# Antibody Fv design against a nitrite reductase small subunit

Target, the small subunit of a bacterial NAD(P)H nitrite reductase: MTTKILIGSLDQIPKGEARNFMVRDREIAVYHTHAGEVYATQPGCPHKMGPLADGLIGGATILCPLHDRLFDLRTGQNLSGDCTDIQIYPVSLTEDGRIAMELEPAT

Starting Fv: VH: EVQLQQSGAELVRPGALVKLSCKASGFSIPDYFMHWVKQRPEQGLEWIGWILSRYDVTIYDPRFRGKASITADTSSNTAYLQLSSLTSEDAAVYYCATPKIGSKIPLEYWGQGTTLTVSA VL: DIQMTQSPSSLFASLGGKVTITCKASQDIDGYLAWFQHKPGKGPRLLIHYTNTLAPGIPSRFSGSGSGRDYSFSISNLEPEDIATYYCLQYDDGKTFGGGTKLEIK

Here is the predicted structure of the unmutated complex.
Amino acid sequence: MTTKILIGSLDQIPKGEARNFMVRDREIAVYHTHAGEVYATQPGCPHKMGPLADGLIGGATILCPLHDRLFDLRTGQNLSGDCTDIQIYPVSLTEDGRIAMELEPAT
Amino acid sequence: EVQLQQSGAELVRPGALVKLSCKASGFSIPDYFMHWVKQRPEQGLEWIGWILSRYDVTIYDPRFRGKASITADTSSNTAYLQLSSLTSEDAAVYYCATPKIGSKIPLEYWGQGTTLTVSA
Amino acid sequence: DIQMTQSPSSLFASLGGKVTITCKASQDIDGYLAWFQHKPGKGPRLLIHYTNTLAPGIPSRFSGSGSGRDYSFSISNLEPEDIATYYCLQYDDGKTFGGGTKLEIK
Repeated sequence: MTTKILIGSLDQIPKGEARNFMVRDREIAVYHTHAGEVYATQPGCPHKMGPLADGLIGGATILCPLHDRLFDLRTGQNLSGDCTDIQIYPVSLTEDGRIAMELEPAT
Repeated sequence: EVQLQQSGAELVRPGALVKLSCKASGFSIPDYFMHWVKQRPEQGLEWIGWILSRYDVTIYDPRFRGKASITADTSSNTAYLQLSSLTSEDAAVYYCATPKIGSKIPLEYWGQGTTLTVSA
Repeated sequence: DIQMTQSPSSLFASLGGKVTITCKASQDIDGYLAWFQHKPGKGPRLLIHYTNTLAPGIPSRFSGSGSGRDYSFSISNLEPEDIATYYCLQYDDGKTFGGGTKLEIK
């Protein structure tokens, strides 16, 4: 069973930008693409903790601002082949434009 | 079989613009990072940048911003390097090179190079 | 940007011998270091990536080692086909080639 919590409103994030949100004491980077899609990942690049939310969004990708590590926002795959993949957090939009994040269920 | 076939040698005048090509066969360009590298005898090899056309991302080394423009044409399966405001410093051999998306192997496949000469 | 100092700039060796080439980075590059062979009229050929991983089809007489800022490349059992210029490449932050080492075999 998946629990969803509201983490913010999409209008807090202009298209082509990203913001960090606190979700149960965990920092999450949330991305609003030019196509209107929403994705969420860990906040730091695995390479040297570059702040992913400050990077360049291209399509459904994020380019780390420090060392140009490129990641697929759908899968977390490192596309540039130069570090480990990133953690993805499933998110969705509610009908009223809120961002809902799926949490792993407690057993 | 992965192959990169580059355009032939170019002789151009200072201040002109040139567009070099790199045609791929054995793979589809959107699935690969298409890199460009400059070679001069005294400077060795210099990385210019790459394009990843599947995601519409292009990156340049700061030394080549304003000089180089990297593009790709999926229909002809060809990557391009455009060099503007040519000077004698731009005379070099230019290579295209790739890794596949997700590959840990940098610059695995290379073209044969294109010689650019800038006449005085 | 990261500067790469490659040594020596040229060297002579005998068939069947061994040579070692070094590259020093201006900062820690965390093993993101590759080695290329370059012969006139052709594109460079990748030999080794991530410090010591042989590229596909590269014989084991080519080897690499190192960490941090200091990296080495060796060729054992030298063959005539090994006459070339060799380059290191750092790919931790951007991409920077070393100055190259021209290998001659007598």

Numbering runs sequentially along each chain. All structures and outcomes here are model predictions, not experimental results.

The site combines strand residues, including Leu56, Thr61, Leu63, Asp68, Arg69, Leu70 and Asp72, with loops carrying His47, His67 and Gln77 through Asp82. Initially, heavy Phe33, Tyr55 and Ile101 gather around target Leu79, while the light chain meets a more polar patch around Arg69. Binder residues are labelled heavy or light, and their contact partners all belong to the target. Each mutant is compared with the working design, the best so far.

## 1. Heavy Tyr55→His / heavy Ile101→Trp / light Asp92→Trp

Predicted affinity falls, and the mutant is not carried forward. Heavy Tyr55 (CDR-H2) ordinarily hydrogen-bonds to Asp72 and covers Leu79 alongside heavy Ile101 (CDR-H3), while light Asp92 (CDR-L3) forms salt bridges with Lys48 and Arg69. The mutant cannot be placed reliably, so lost charge pairing and tryptophan bulk are only possible causes.

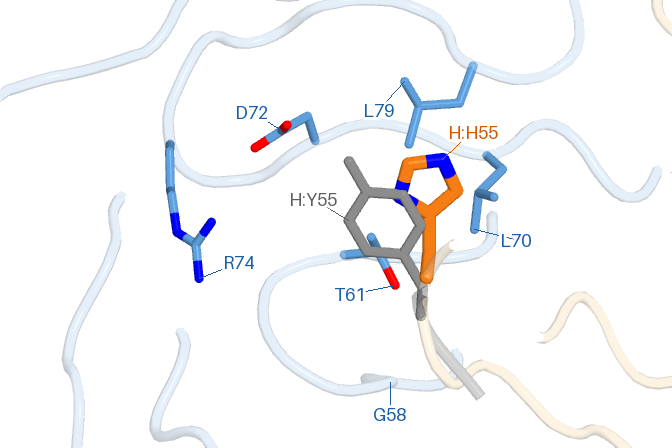
Heavy Tyr55→His near target Thr61, Asp72 and Leu79, with the old side chain gray, the new one orange and target residues blue. The close-ups each come from a single predicted structure, whose polar contacts are dashed; the discussion ignores those that don't recur across predictions.

## 2. Heavy Val57→Thr / light Asp93→Tyr

The predicted effect is negative, so the starting design stays. Heavy Val57 (CDR-H2) only grazes Gly58 and Thr61, and light Asp93 (CDR-L3) rests against His67. No dependable binding arrangement emerges to show whether the added hydroxyl or the large ring is responsible.

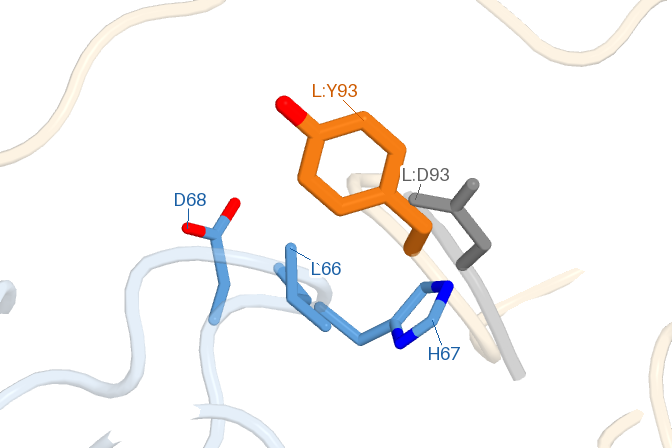
Light Asp93→Tyr beside target Leu66, His67 and Asp68.

## 3. Light Asp28→Glu / light Asp93→Gly

Predicted affinity is essentially unchanged, and neither substitution is kept. Light Glu28 (CDR-L1) turns a faint contact with Lys48 into a hydrogen bond involving backbone, while light Gly93 gives up most of the His67 contact. These changes may cancel, or both may matter little.

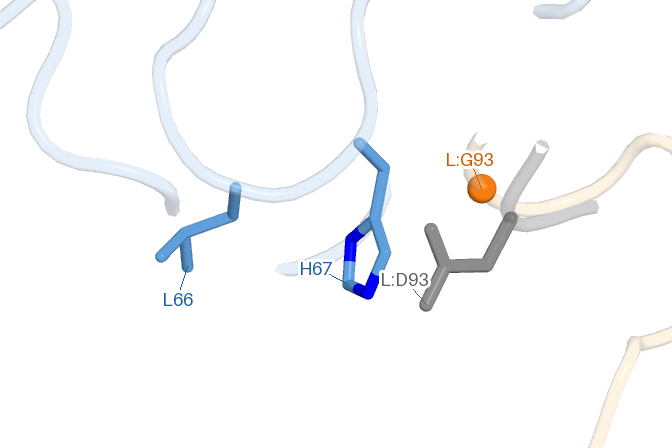
Light Asp93→Gly near target Leu66 and His67.

## 4. Heavy Ile59→Leu / light Tyr32→Phe

Predicted affinity rises sharply, making this the working design. Heavy Leu59 (CDR-H2) keeps Asp68 but loses Leu63. Light Phe32 (CDR-L1) still lies against Asp82, without tyrosine's hydrogen bond to its backbone.

Elsewhere, light Gly94 gains a backbone hydrogen bond to Asp68, and heavy Tyr55 fits against Asp72. However, light Asp92 loses its Lys48 salt bridge and light Asp93 approaches the like-charged Asp68. A better overall seating may account for the gain, which the substituted residues' own contacts do not explain.

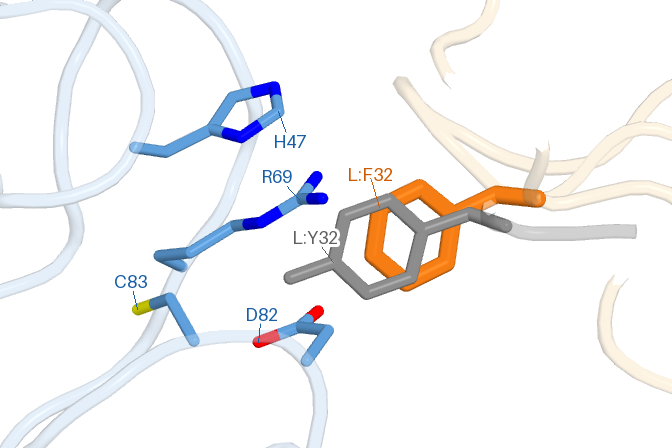
Light Tyr32→Phe among target His47, Arg69, Asp82 and Cys83.

## 5. Heavy Leu52→Phe / light Tyr91→Leu

This pair is expected to reduce affinity greatly and is dropped. Heavy Leu52 (CDR-H2) skims Leu70 and Leu79, and light Tyr91 (CDR-L3) skims Arg69. Such peripheral residues may support neighbouring loops, but the mutant's placement is too uncertain to tell.

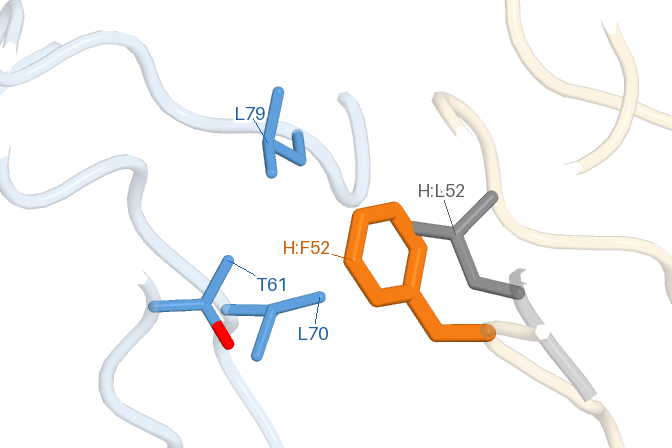
Heavy Leu52→Phe near target Thr61, Leu70 and Leu79.

## 6. Heavy Asp56→Pro / heavy Leu59→Tyr

The predicted effect is positive, and both CDR-H2 substitutions join the working design. Heavy Tyr59 spans Leu63 and Asp68, where leucine reached only Asp68. Heavy Pro56 brushes Gly58 and Gly59, replacing an aspartate with no lasting contact.

Heavy Trp50 now meets Leu70 and heavy Val57 settles against Gly58, although heavy Tyr55 loses a backbone hydrogen bond with Gly59. Broader nonpolar coverage and a stiffer loop could both contribute.

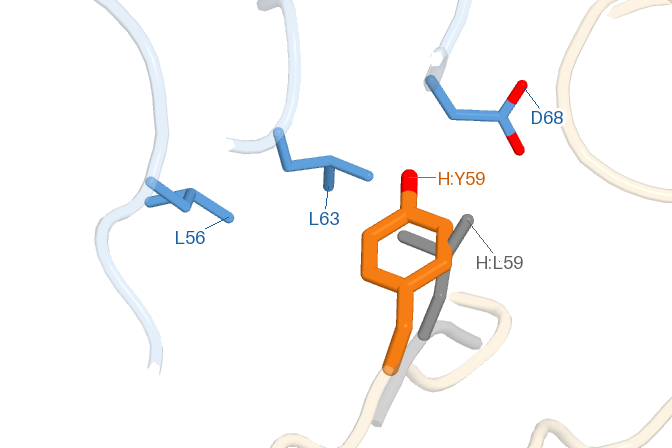
Heavy Leu59→Tyr beside target Leu56, Leu63 and Asp68.

## 7. Heavy Leu52→Gln / heavy Tyr55→Phe / heavy Lys104→Tyr

Predicted affinity falls steeply, and the mutant is set aside. Heavy Phe55, lacking the hydroxyl that bonds to Asp72, moves toward Leu56, Leu63 and Leu70 as the binder shifts. Heavy Gln52 contacts Leu70, and heavy Tyr104 (CDR-H3) hydrogen-bonds to Asp85, where lysine merely grazed Gly81.

Light Asp92 trades its Arg69 salt bridge for one with Lys48, and heavy Trp50 and Val57 lose their recent gains. The new contacts apparently cannot compensate for the displaced ones.

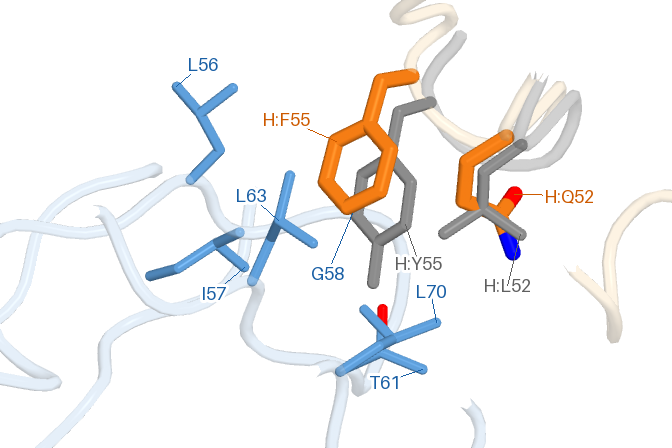
Heavy Tyr55→Phe / heavy Leu52→Gln near target Leu56, Thr61, Leu63 and Leu70, with the old binder laid onto the new pose.

## 8. Heavy Ile101→Leu / heavy Gly102→Ile / light Asp30→Gln

The predicted effect is strongly negative, so nothing is retained. Heavy Leu101 touches Ser80 as well as Leu79, but heavy Ile102 (CDR-H3) loses glycine's backbone hydrogen bond with Leu79. The binder shifts, and heavy Phe33 also leaves Leu79. Light Gln30 (CDR-L1) stays marginal near His47 and Lys48. A branched side chain at heavy 102 may prevent the two backbones from meeting.

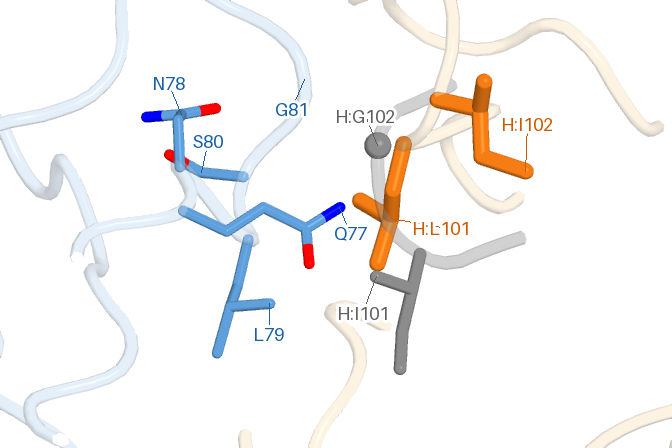
Heavy Ile101→Leu / heavy Gly102→Ile along target Gln77 through Gly81.

## 9. Heavy Tyr59→Met / light Phe32→Lys

A large fall in predicted affinity leaves the working design unchanged. Heavy Met59 keeps Asp68 but loses Leu63. Light Lys32 hydrogen-bonds to the Asp82 backbone, yet brings positive charge close to Arg69. Repulsion and the loss of two aromatic rings are both plausible costs.

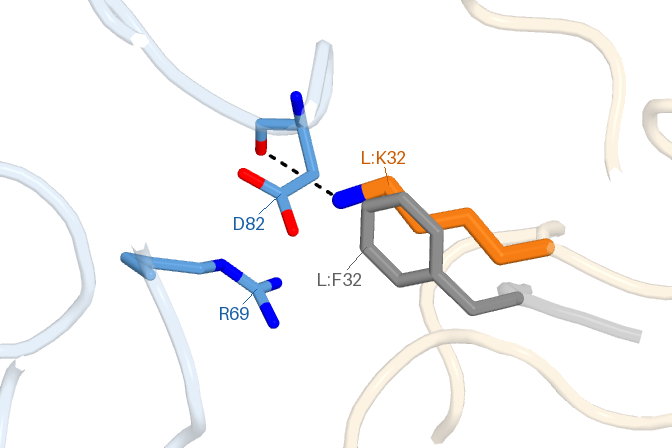
Light Phe32→Lys with target Arg69 and Asp82.

## 10. Heavy Phe33→Tyr / light Asp93→Gln

These substitutions are expected to reduce affinity substantially and are discarded. Heavy Tyr33 (CDR-H1) gains a hydrogen bond to the Leu79 backbone but loses Leu70. Light Gln93 keeps His67 and removes the like-charge pairing with Asp68. Since that change looks benign, suspicion falls on a hydroxyl disturbing the leucine patch.

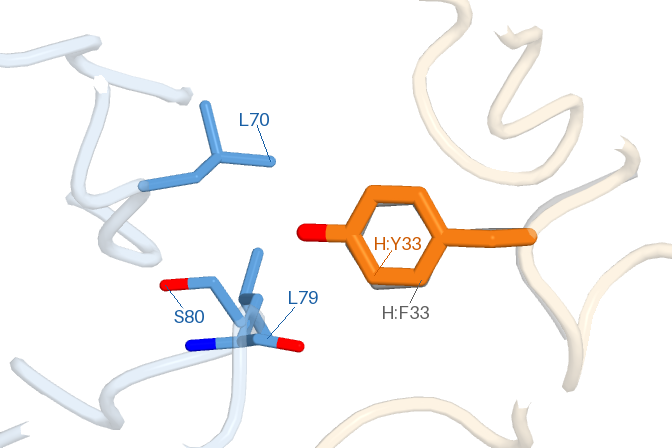
Heavy Phe33→Tyr near target Leu70, Leu79 and Ser80.

## 11. Heavy Tyr55→Ser / light Asp30→Asn

Predicted affinity falls markedly, and the pair is rejected. Heavy Ser55 hydrogen-bonds to Thr61 and the Gly59 backbone but no longer reaches Asp72 or Leu79. Heavy Trp50 moves from Leu70 to Leu63 and Asp68, heavy Tyr59 loses Leu63, and light Asn30 has no stable contact. Serine's small polar contacts seem a poor replacement for tyrosine's reach.

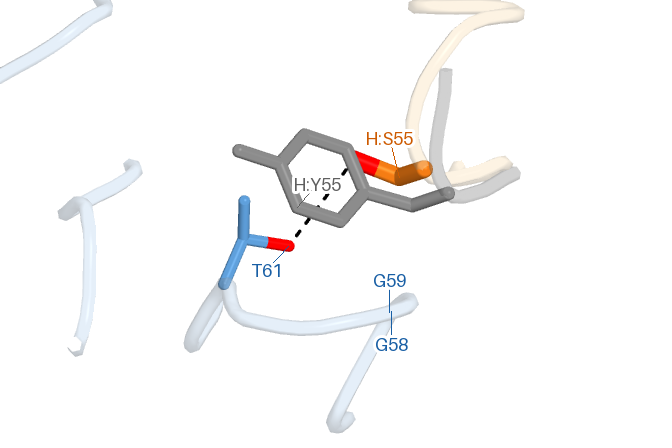
Heavy Tyr55→Ser near target Gly58, Gly59 and Thr61, with the old binder laid onto the new pose.

## 12. Heavy Ile101→Leu / light Asp93→Gly

The predicted effect is negative and large, so neither is adopted. Heavy Leu101 still meets Leu79, while light Gly93 only brushes His67, Asp68 and Arg69. Contacts explain little here. Glycine was tolerated in mutant 3, which points tentatively to leucine, although the background and accompanying substitution differ.

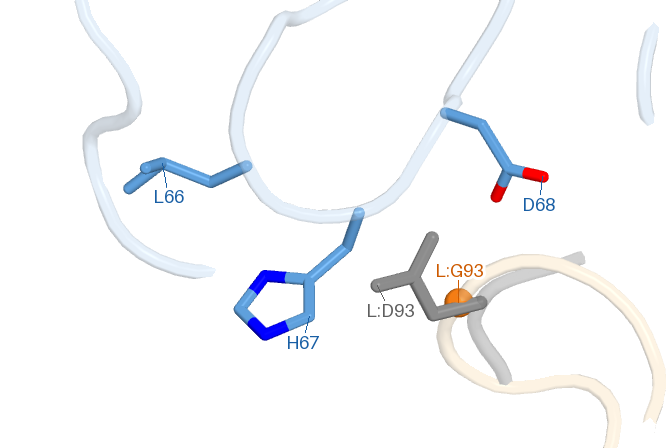
Light Asp93→Gly beside target Leu66, His67 and Asp68.

## 13. Heavy Ser28→Thr / heavy Pro99→Gln / heavy Gly102→Ala

This combination is expected to enhance affinity and becomes the working design. Heavy Gln99 (CDR-H3) hydrogen-bonds to the Ser80 backbone, where proline had no steady partner. Heavy Ala102 preserves the backbone bond with Leu79, and its methyl may steady the loop. Heavy Thr28 (CDR-H1) remains out of contact, while heavy Tyr59 extends to Leu56. No single substitution can be credited.

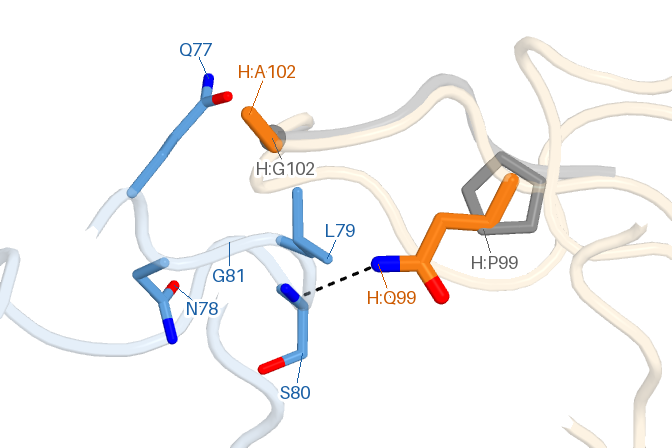
Heavy Gly102→Ala / heavy Pro99→Gln along target Gln77 through Gly81.

## 14. Light Thr53→Lys / light Asp93→Arg

The predicted effect is about neutral, and the working design stands. Light 53 (CDR-L2) makes no sustained contact either way. Light Arg93 keeps His67, hydrogen-bonds to the Leu66 backbone and removes the like charge near Asp68, suggesting that this repulsion costs little.

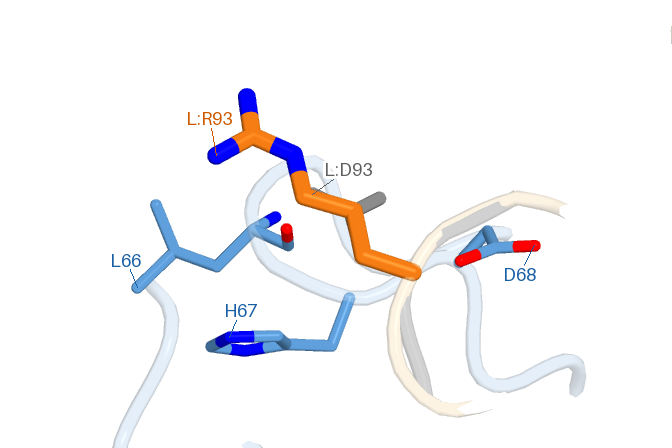
Light Asp93→Arg near target Leu66, His67 and Asp68.

## 15. Heavy Ala102→Gly / light Phe32→Tyr

Predicted affinity falls with these two reversions, so neither is kept. Heavy Gly102 retains the Leu79 backbone bond and light Tyr32 regains its bond to the Asp82 backbone, but heavy Tyr59 loses Leu56. Alanine, phenylalanine or both evidently help in the model, despite adding no hydrogen bond.

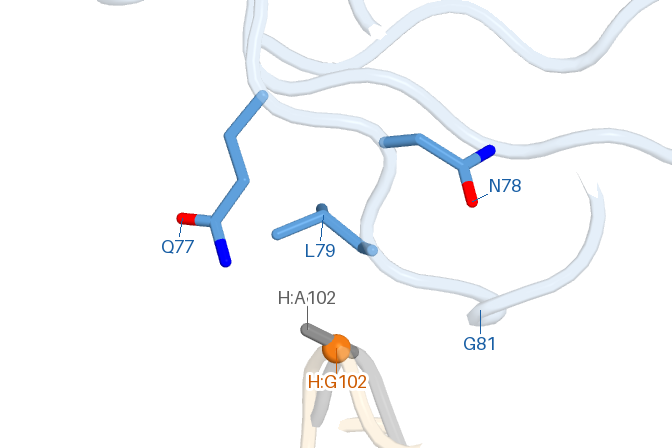
Heavy Ala102→Gly near target Gln77, Asn78, Leu79 and Gly81.

## 16. Heavy Tyr55→Trp / heavy Tyr59→Asp / heavy Lys104→His

The predicted effect is heavily negative, and the mutant is dropped. Heavy Trp55 covers Thr61 and Leu79 but loses Asp72. Heavy Asp59 keeps Leu63, loses Leu56 and places negative charge beside Asp68. Heavy His104, like lysine, scarcely reaches Gly81. The lost hydrogen bond and new repulsion are the likeliest causes.

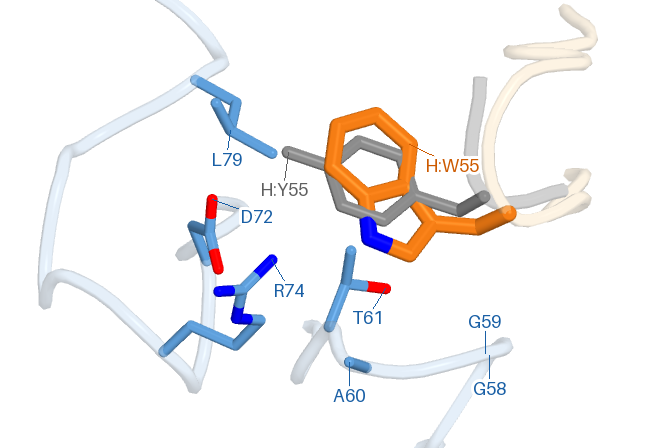
Heavy Tyr55→Trp near target Thr61, Asp72, Arg74 and Leu79.

## The resulting design

Mutant 13 is the best overall, with a confidently modelled interface and much higher predicted affinity than the start. It carries heavy Ser28→Thr / Asp56→Pro / Ile59→Tyr / Pro99→Gln / Gly102→Ala and light Tyr32→Phe.

Final sequence: VH: EVQLQQSGAELVRPGALVKLSCKASGFTIPDYFMHWVKQRPEQGLEWIGWILSRYPVTYYDPRFRGKASITADTSSNTAYLQLSSLTSEDAAVYYCATQKIASKIPLEYWGQGTTLTVSA VL: DIQMTQSPSSLFASLGGKVTITCKASQDIDGFLAWFQHKPGKGPRLLIHYTNTLAPGIPSRFSGSGSGRDYSFSISNLEPEDIATYYCLQYDDGKTFGGGTKLEIK

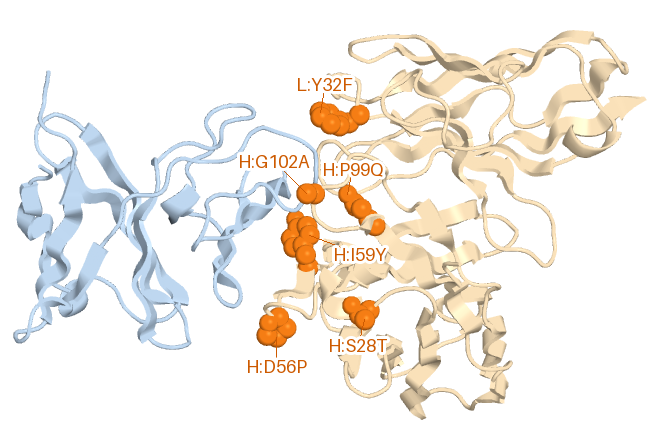
The final complex, with the target pale blue, the binder pale orange and side chains that differ from the start as orange spheres.

## What the predictions favor

Because substitutions came in groups, these preferences are inferences. The target's leucines favor nonpolar cover, with heavy Phe33, Trp50 and Ile101 over Leu70 and Leu79, and heavy Tyr59 across Leu56, Leu63 and Asp68. Heavy 55 favors tyrosine, whose ring covers Leu79 while its hydroxyl reaches Asp72; every mutant replacing it has lower predicted affinity.

The backbone of target Leu79 and Ser80 suits a small residue at heavy 102, such as alanine, and a hydrogen-bonding glutamine at heavy 99. On the light chain, the predictions favor Phe32 against Asp82, Asp92 paired with Arg69 and His47, and the Gly94 backbone bonded to Asp68. Light 93 appears more permissive.

The predictions argue against bulk at heavy 102, leucine at heavy 101, negative charge at heavy 59 and positive charge at light 32. They also discourage trading established nonpolar contacts for an extra hydrogen bond.